Scientist: The surface this nanobody covers is a largely helical patch with an adjoining loop, where hydrophobic side chains lie among charged ones. It belongs to a DUF5615 domain-containing protein from Cyanophyceae.

The target is: MKLRFLIDEDCPLSLETLLKDKGHDVIHVKTSGHSGTKDPEIFIFAQKEQRIIISRDLGWSNIKNYPPNTHCGLIILRFPFEAISIEIRQALERFIDQVNLSEIIGATVIVDQNKFRIRKR

The starting nanobody is: EVKLVESGGGLVQPGGSLRLSCAASGFTGGIQSMGWYRQTPGKQRDLVADIILFRSTFYGDSVKGRFTISRDNTKNTVYLQMNSLKPEDTAVYYCAALGLDGGFTLYWGQGTQVTVSS

The predicted pose of the binder on its target:
């Protein structure tokens, strides 16, 4: 199954390579345009492009602001600011390898070092 | 009435340049984004370039470094400067705009043909 992703600029650039190597359509904000892109711009672009957002910003996890099934999917990488990029990449890789990819669509997903949670309503 | 009018398409040789324009009118609640998509027969429309909220630009991988999108806010017009054109760039180019009213309503122009051939 091929998914479409938009990776926020607060995420390691290596996540783009990871997901492309697994056969997905991926845009990373840093490699696609100007730096400093804000959350409303990310959301508008993702909605227009029908892409799943991957970000480290926990604001995306507020389901009152971003109800499940009103977007194409949100993956929040919950790591402390001092986490190194390989830790984040490995966690995302484990999640993508373990999950049924169709469960990401429209869902709010939180991924941390050891586990993930999926909320679909 | 919302209206998007494209212009600037045509026939060009490989390595050449074209500049597309899209003029928007009739948006009562404002415009969140304007940009360009392209389509070849039998395929879905692909992102070429987009401007979000007056500022952030996004490009498709195949056009980065060759195409530049810009916006003239005084005229509600976006431009696509296409340089170093290749036969693979041959497509119908559509202007697309996202308005504020109607909960992310996406509007499309009629399209303009770009043909890159020797």
């Amino acid at each position: 199954m091929k998914l479409r992703f938009l990776i926020d600029e607060d995420c390691p650039l290596s996540l783009e390579t990871l997901l492309k190597d697994k056969g997905h359509d991926v845009i990373h904000v840093k490699t696609s345009g100007h730096s400093g892109t804000k959350d409303p711009e990310i959301f508008i672009f993702a909605q227009k492009e029908q892409r799943i957002i991957i970000s480290r910003d926990l604001g995306w996890s507020n389901i009152k602001n971003y109800p499940p099934n009103t977007h194409c999917g949100l993956i929040i990488l919950r790591f402390p600011f001092e986490a190194i990029s390989i830790e984040i990449r490995q966690a995302l890789e484990r999640f993508i390898d373990q999950v049924n990819l169709s469960e990401i669509i429209g869902a709010t997903v939180i991924v941390d070092q050891n586990k993930f949670r999926i909320r679909k309503r | 009435e919302v209206k998007l009018v494209e212009s600037g398409g045509g026939l060009v040789q490989p390595g050449g340049s074209l500049r597309l324009s899209c003029a928007a009118s009739g948006f009562t609640g404002g415009i969140q984004s304007m940009g360009w998509y392209r389509q070849t027969p039998g395929k879905q429309r692909d992102l070429v370039a987009d401007i979000i909220l007056f500022r952030s630009t996004f490009y498709g991988d195949s056009v980065k470094g060759r195409f530049t999108i810009s916006r003239d806010n005084t005229k509600n017009t976006v431009y696509l400067q296409m340089n170093s054109l290749k036969p693979e760039d041959t497509a119908v180019y559509y202007c697309a705009a996202l308005g504020l009213d109607g909960g992310f309503t996406l509007y499309w122009g009629q399209g303009t043909q770009v043909t890159v051939s020797s």

Colleague: The structures and binding effects are all computed, so experiments might show something different. Numbering runs sequentially along each chain, without an antibody scheme. The binder's CDR2 covers target Glu41, Ile44 and Phe45, while all three CDRs meet target Lys48.

Scientist: The first candidate has p.Gly29Phe in CDR1 and p.Thr57Ile in CDR2. Gly29 has no lasting contact, while Thr57 hydrogen-bonds to target His34 and rests against it. Should I worry about binding?

Colleague: Yes, it's predicted to worsen, so the start remains the working design. No reliable pose emerges. Losing the threonine hydroxyl may matter, but either change could be responsible.

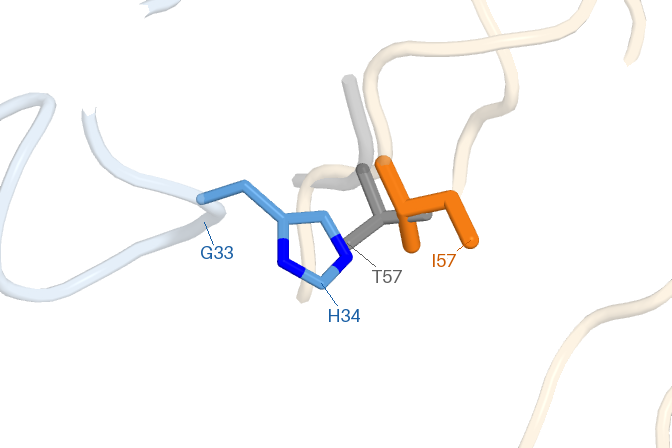
The change p.Thr57Ile beside target Gly33 and His34, with the old side chain gray, the new one orange and target residues blue. In every panel, a dashed line is a polar contact in that particular model; some don't hold up in repeat predictions, and the text doesn't count them.

Scientist: How is binding affected by p.Gly35Leu in CDR1 with p.Phe104Arg in CDR3? Gly35 grazes target Lys48, and Phe104 lies against target Phe43.

Colleague: Negatively, in the prediction, and the binder's placement becomes uncertain. Leucine might crowd the lysine, while arginine replaces an aromatic partner with a charge. Neither is kept.

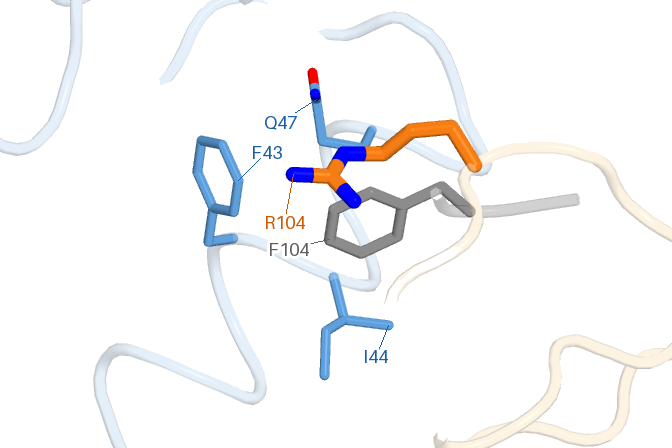
The change p.Phe104Arg, overlaid on the earlier pose, with target Phe43, Ile44 and Gln47.

Scientist: Is p.Arg55Leu in CDR2 with p.Leu106Glu in CDR3 an upgrade? Arg55 brushes the target's loop and Glu41, and Leu106 leans on target Lys48.

Colleague: No, a predicted downgrade, with no dependable pose. Glutamate near lysine sounds attractive, but lysine also has a hydrocarbon stem that leucine may suit better. Removing Arg55 could equally contribute.

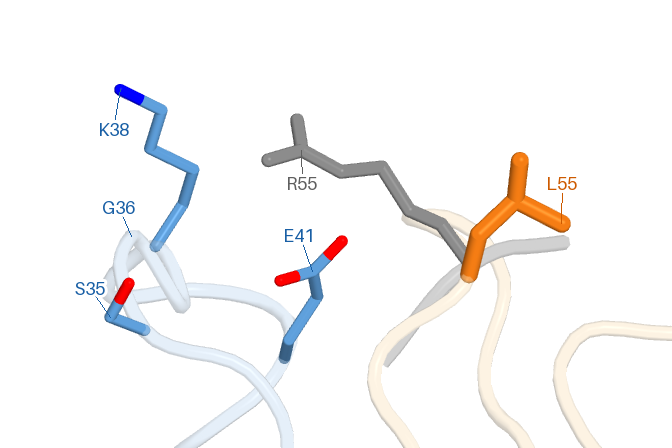
The change p.Arg55Leu, overlaid on the earlier pose, with target Ser35, Gly36, Lys38 and Glu41.

Scientist: Asp50 in CDR2 sits against target Phe45 and Lys48, forming a salt bridge with the lysine. Might p.Asp50Phe hurt binding?

Colleague: Yes, binding is expected to weaken. The new arrangement is unclear, but phenylalanine cannot make that salt bridge, and any aromatic pairing with target Phe45 apparently fails to compensate.

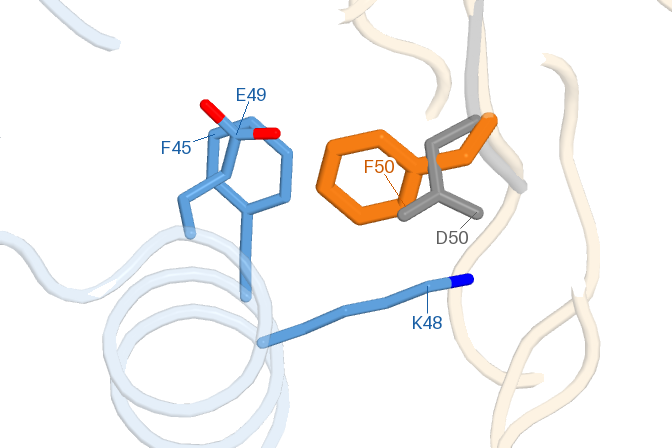
The change p.Asp50Phe, overlaid on the earlier pose, with target Phe45, Lys48 and Glu49.

Scientist: What do p.Leu53Ile and p.Ser56Val in CDR2 do to binding? Leu53 covers target Pro40, Glu41 and Ile44, and Ser56 touches and hydrogen-bonds to that glutamate.

Colleague: They lower predicted binding and leave no trustworthy pose. Both new side chains branch next to the backbone, which may fit poorly against the helix, though their effects can't be separated.

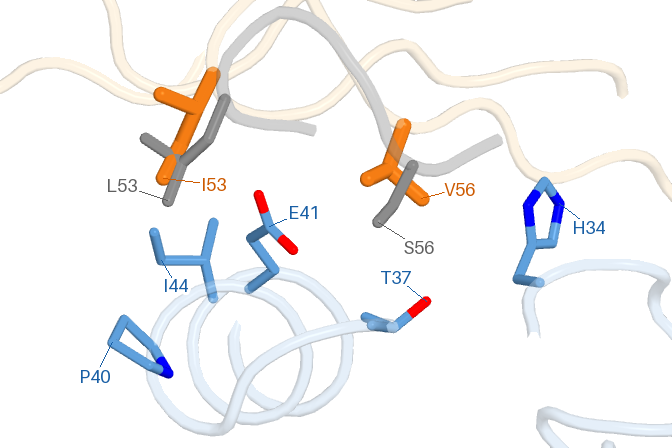
The changes p.Leu53Ile and p.Ser56Val with target His34, Thr37, Pro40, Glu41 and Ile44.

Scientist: Ile52 in CDR2 nestles against target Glu41, Ile44 and Phe45. Is p.Ile52Val an upgrade?

Colleague: Yes, a predicted upgrade, and it enters the working design. Valine reaches the same three residues with one carbon fewer. Perhaps it fits more easily, but the contacts alone don't explain the gain.

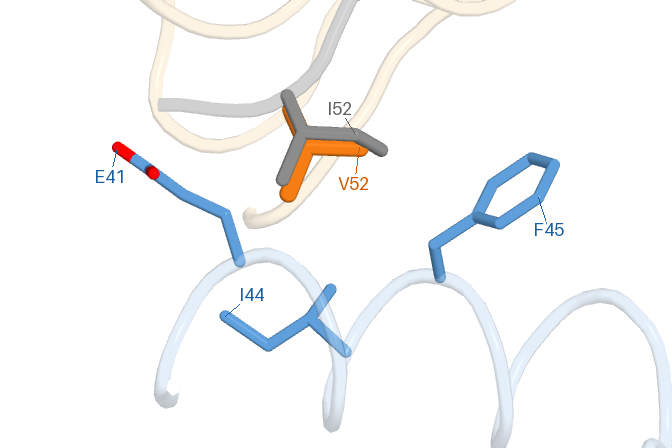
The change p.Ile52Val with target Glu41, Ile44 and Phe45.

Scientist: Next door, binder Leu53 now rests on target Glu41 and Ile44. Should I worry about p.Leu53Tyr?

Colleague: Yes, binding is predicted to worsen greatly, with no settled placement. The larger ring and its hydroxyl probably don't fit where leucine meets the helix. Leucine stays.

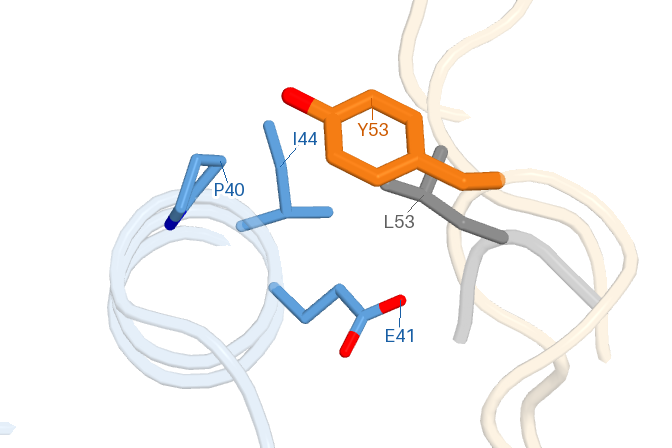
The change p.Leu53Tyr with target Pro40, Glu41 and Ile44.

Scientist: In this working design, Arg55 forms a salt bridge with target Glu41, and Thr57 just skims target Ser32. How is binding affected by p.Arg55Gln with p.Thr57Ser?

Colleague: Very negatively, the prediction says, and the pose is unresolved. Glutamine lacks the charge for that bridge, a plausible cost, although threonine's lost methyl group might also help shape CDR2.

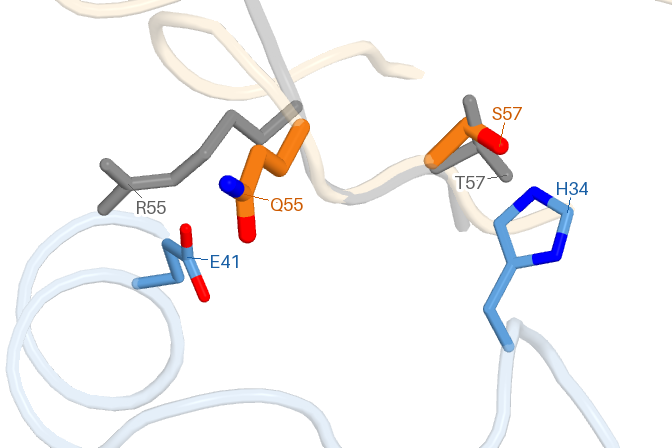
The changes p.Arg55Gln and p.Thr57Ser, overlaid on the earlier pose, with target His34 and Glu41.

Scientist: Is p.Gly30Pro in CDR1 with p.Phe54Glu in CDR2 an upgrade? Neither original residue touches the target consistently.

Colleague: Yes, a computed upgrade, and both join Val52 in the working design. The new residues make no steady contact either, so the interface offers no explanation. Proline might stiffen its loop, or glutamate might suit an exposed position better.

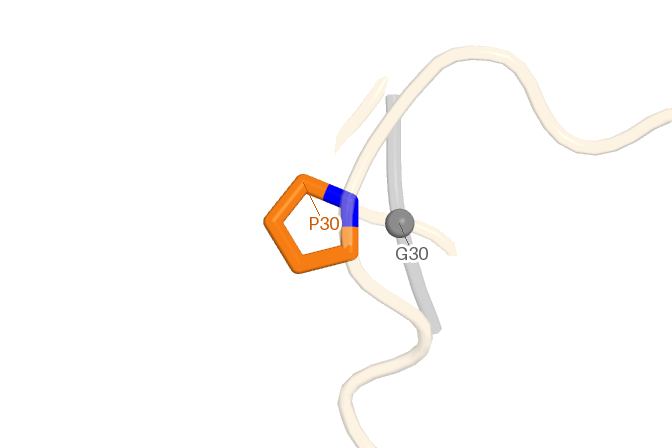
The change p.Gly30Pro, with no target residue close enough to draw.

Scientist: Binder Arg55 now only grazes target Glu41, while Thr57 touches and hydrogen-bonds to target His34. Could p.Arg55Asp with p.Thr57Ile damage binding?

Colleague: Yes, predicted binding falls. Asp55 has no stable contact, though Ile57 has a backbone hydrogen bond to target His34. Elsewhere, binder Asp50 loses its packing against target Phe45, binder Tyr59 its backbone bond to target Ser32, and binder Lys64 its packing against target Thr31. That suggests the pair loosens a wider stretch of interface.

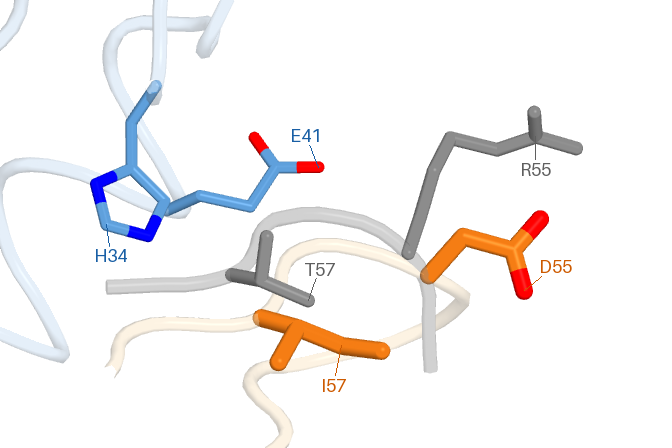
The changes p.Thr57Ile and p.Arg55Asp with target His34 and Glu41.

Scientist: How does p.Ser56Gly affect binding? The serine still lies against target Glu41 and hydrogen-bonds to it.

Colleague: Predicted binding drops sharply, and no credible pose remains. Glycine removes the whole side chain and frees the backbone, so lost contact or a floppier CDR2 could be responsible.

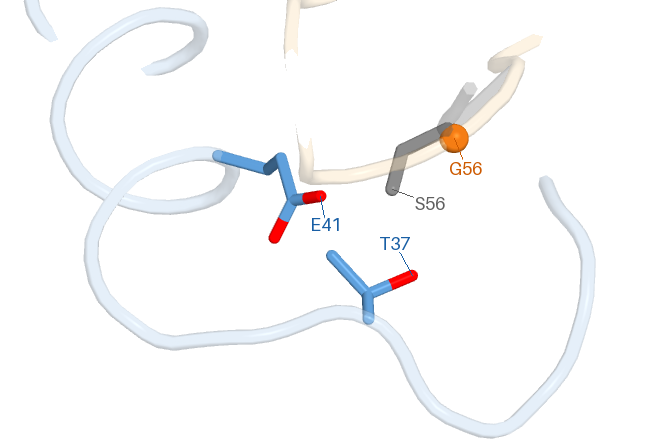
The change p.Ser56Gly, overlaid on the earlier pose, with target Thr37 and Glu41.

Scientist: Is p.Arg55Asp alone an upgrade, given arginine's light contact with target Glu41?

Colleague: No, a modelled downgrade. Aspartate again finds no lasting partner, and its negative charge may be unwelcome near that glutamate. This change is therefore predicted to be unfavorable even without Ile57.

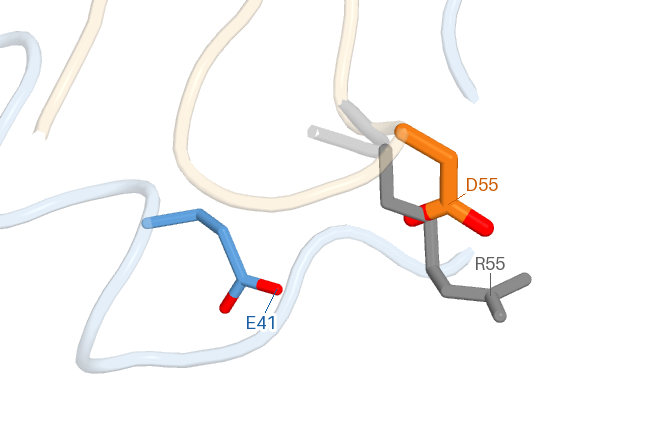
The change p.Arg55Asp with target Glu41.

Scientist: Binder Asp50 still lies against target Phe45 and Lys48 and pairs with the lysine's charge. I'm worried p.Asp50Ser might wreck binding. Should I be?

Colleague: Yes, binding is predicted to be far weaker, and the binder can't be placed with any certainty. Serine is neutral and shorter, so it cannot supply the salt bridge. With both a bulky and a small uncharged replacement faring worse, that charge pairing probably matters.

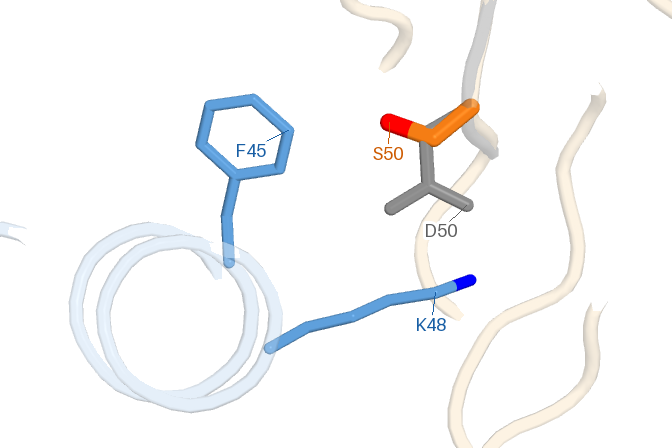
The change p.Asp50Ser, overlaid on the earlier pose, with target Phe45 and Lys48.

Scientist: Another candidate pairs p.Thr57Ile in CDR2 with p.Gly99Asn in CDR3. Thr57 has its hydrogen bond and packing with target His34, and Gly99 has no regular partner. How is binding affected?

Colleague: Negatively, according to the prediction. Ile57 has a backbone bond to target His34, and Asn99 finds nothing to hold consistently. Binder Phe58 gains packing against that histidine, and binder Asp61 is no longer close to the like-charged target Glu16. However, binder Asp50 and Tyr59 again lose their contacts with target Phe45 and Ser32. Those recurring losses point toward Ile57, although it never appears alone.

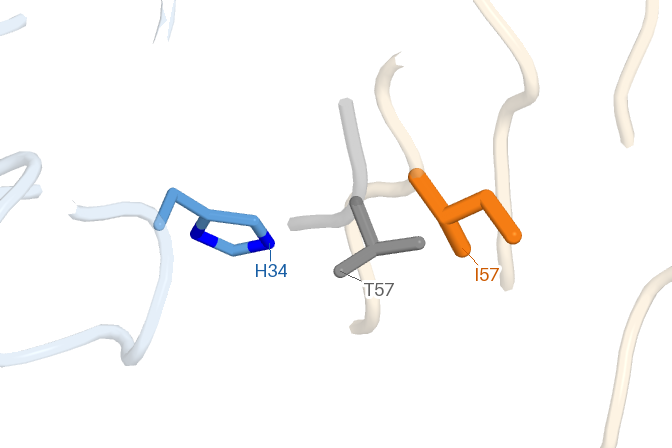
The change p.Thr57Ile with target His34.

Scientist: Is p.Gln32Leu in CDR1 with p.Ser56Ala in CDR2 an upgrade? Gln32 rests on target Ile44, and Ser56 touches and hydrogen-bonds to target Glu41.

Colleague: Yes, a large predicted upgrade, and both enter the working design. Leu32 stays against target Ile44, plausibly a better hydrophobic match than glutamine. Ala56 gives up the hydrogen bond but still touches target Glu41. Meanwhile, binder Arg55 gains hydrogen bonds to target His34 and the backbone of target Gly36, and settles against target Lys38. Neither change can take the credit alone. Still, the serine hydroxyl seems dispensable here, which suggests glycine's trouble lies in lost packing or extra flexibility.

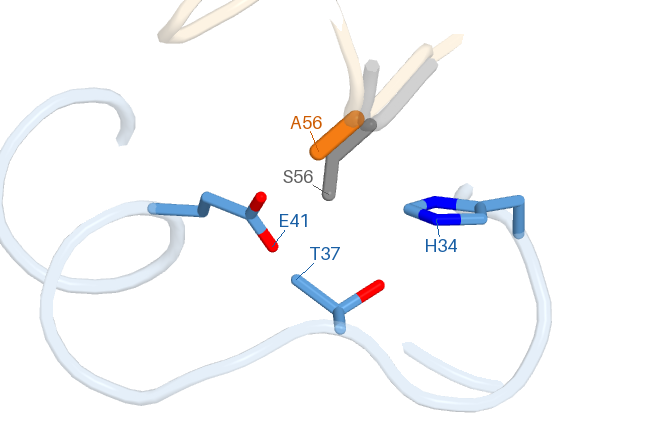
The change p.Ser56Ala with target His34, Thr37 and Glu41.

Scientist: Binder Asp50 keeps its packing against target Phe45 and Lys48, along with the salt bridge. Should I worry about p.Asp50Glu?

Colleague: Yes, binding is expected to fall steeply, and no clear pose emerges. Glutamate preserves the charge but is one carbon longer, which may crowd the site or misplace the carboxylate. Reach appears to matter as well as charge, and aspartate stays.

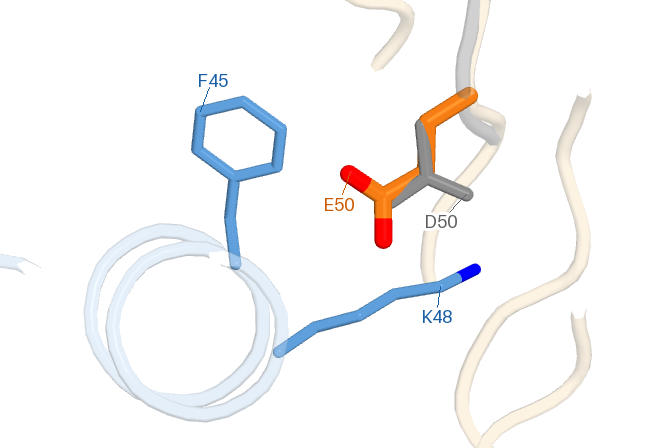
The change p.Asp50Glu, overlaid on the earlier pose, with target Phe45 and Lys48.

Scientist: Which design comes out best overall?

Colleague: The one carrying p.Gly30Pro, p.Gln32Leu, p.Ile52Val, p.Phe54Glu and p.Ser56Ala. It is predicted to bind far better than the start, and its interface is modelled with confidence.

Its sequence is: EVKLVESGGGLVQPGGSLRLSCAASGFTGPILSMGWYRQTPGKQRDLVADIVLERATFYGDSVKGRFTISRDNTKNTVYLQMNSLKPEDTAVYYCAALGLDGGFTLYWGQGTQVTVSS

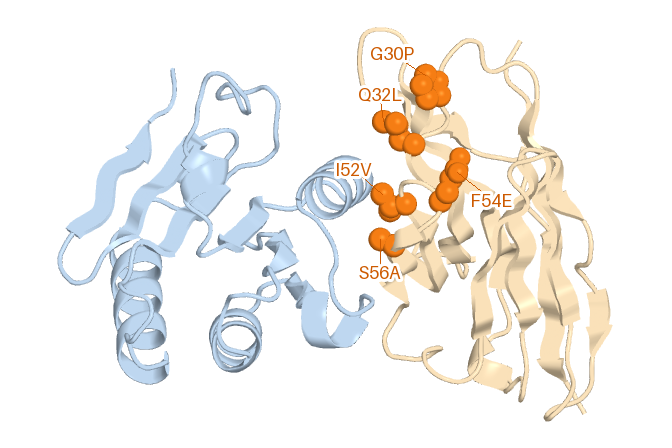
The whole final complex, with the target pale blue, the binder pale orange and the side chains that differ from the start as orange spheres.

Scientist: So what does this target want from a binder?

Colleague: The predictions favor closely fitted hydrophobic side chains over the helix bearing target Phe43, Ile44 and Phe45. Binder Leu32, Val52 and Leu53 cover the isoleucine; binder Leu47, Val52 and Phe58 meet target Phe45; and binder Phe104 lies against target Phe43. For target Lys48, they favor aspartate specifically at binder position 50, supported by hydrogen bonds from binder Ser33 and the Ala96 backbone, with binder Leu98 and Leu106 alongside.

Near target Glu41 and the adjoining loop, the preferred binder residues are arginine at 55 for a salt bridge and hydrogen bonds, a small side chain such as alanine at 56, and threonine at 57. The backbones of binder Thr57 and Tyr59 bond to those of target His34 and Ser32. Binder Pro30 and Glu54 are favored as a pair, without any lasting contact to explain it.

The predictions argue against lengthening or neutralizing binder Asp50, and against tyrosine at 53, aspartate at 55 or glycine at 56. Isoleucine at binder position 57 and charged side chains at 104 or 106 also look unpromising, though that evidence comes only from paired changes.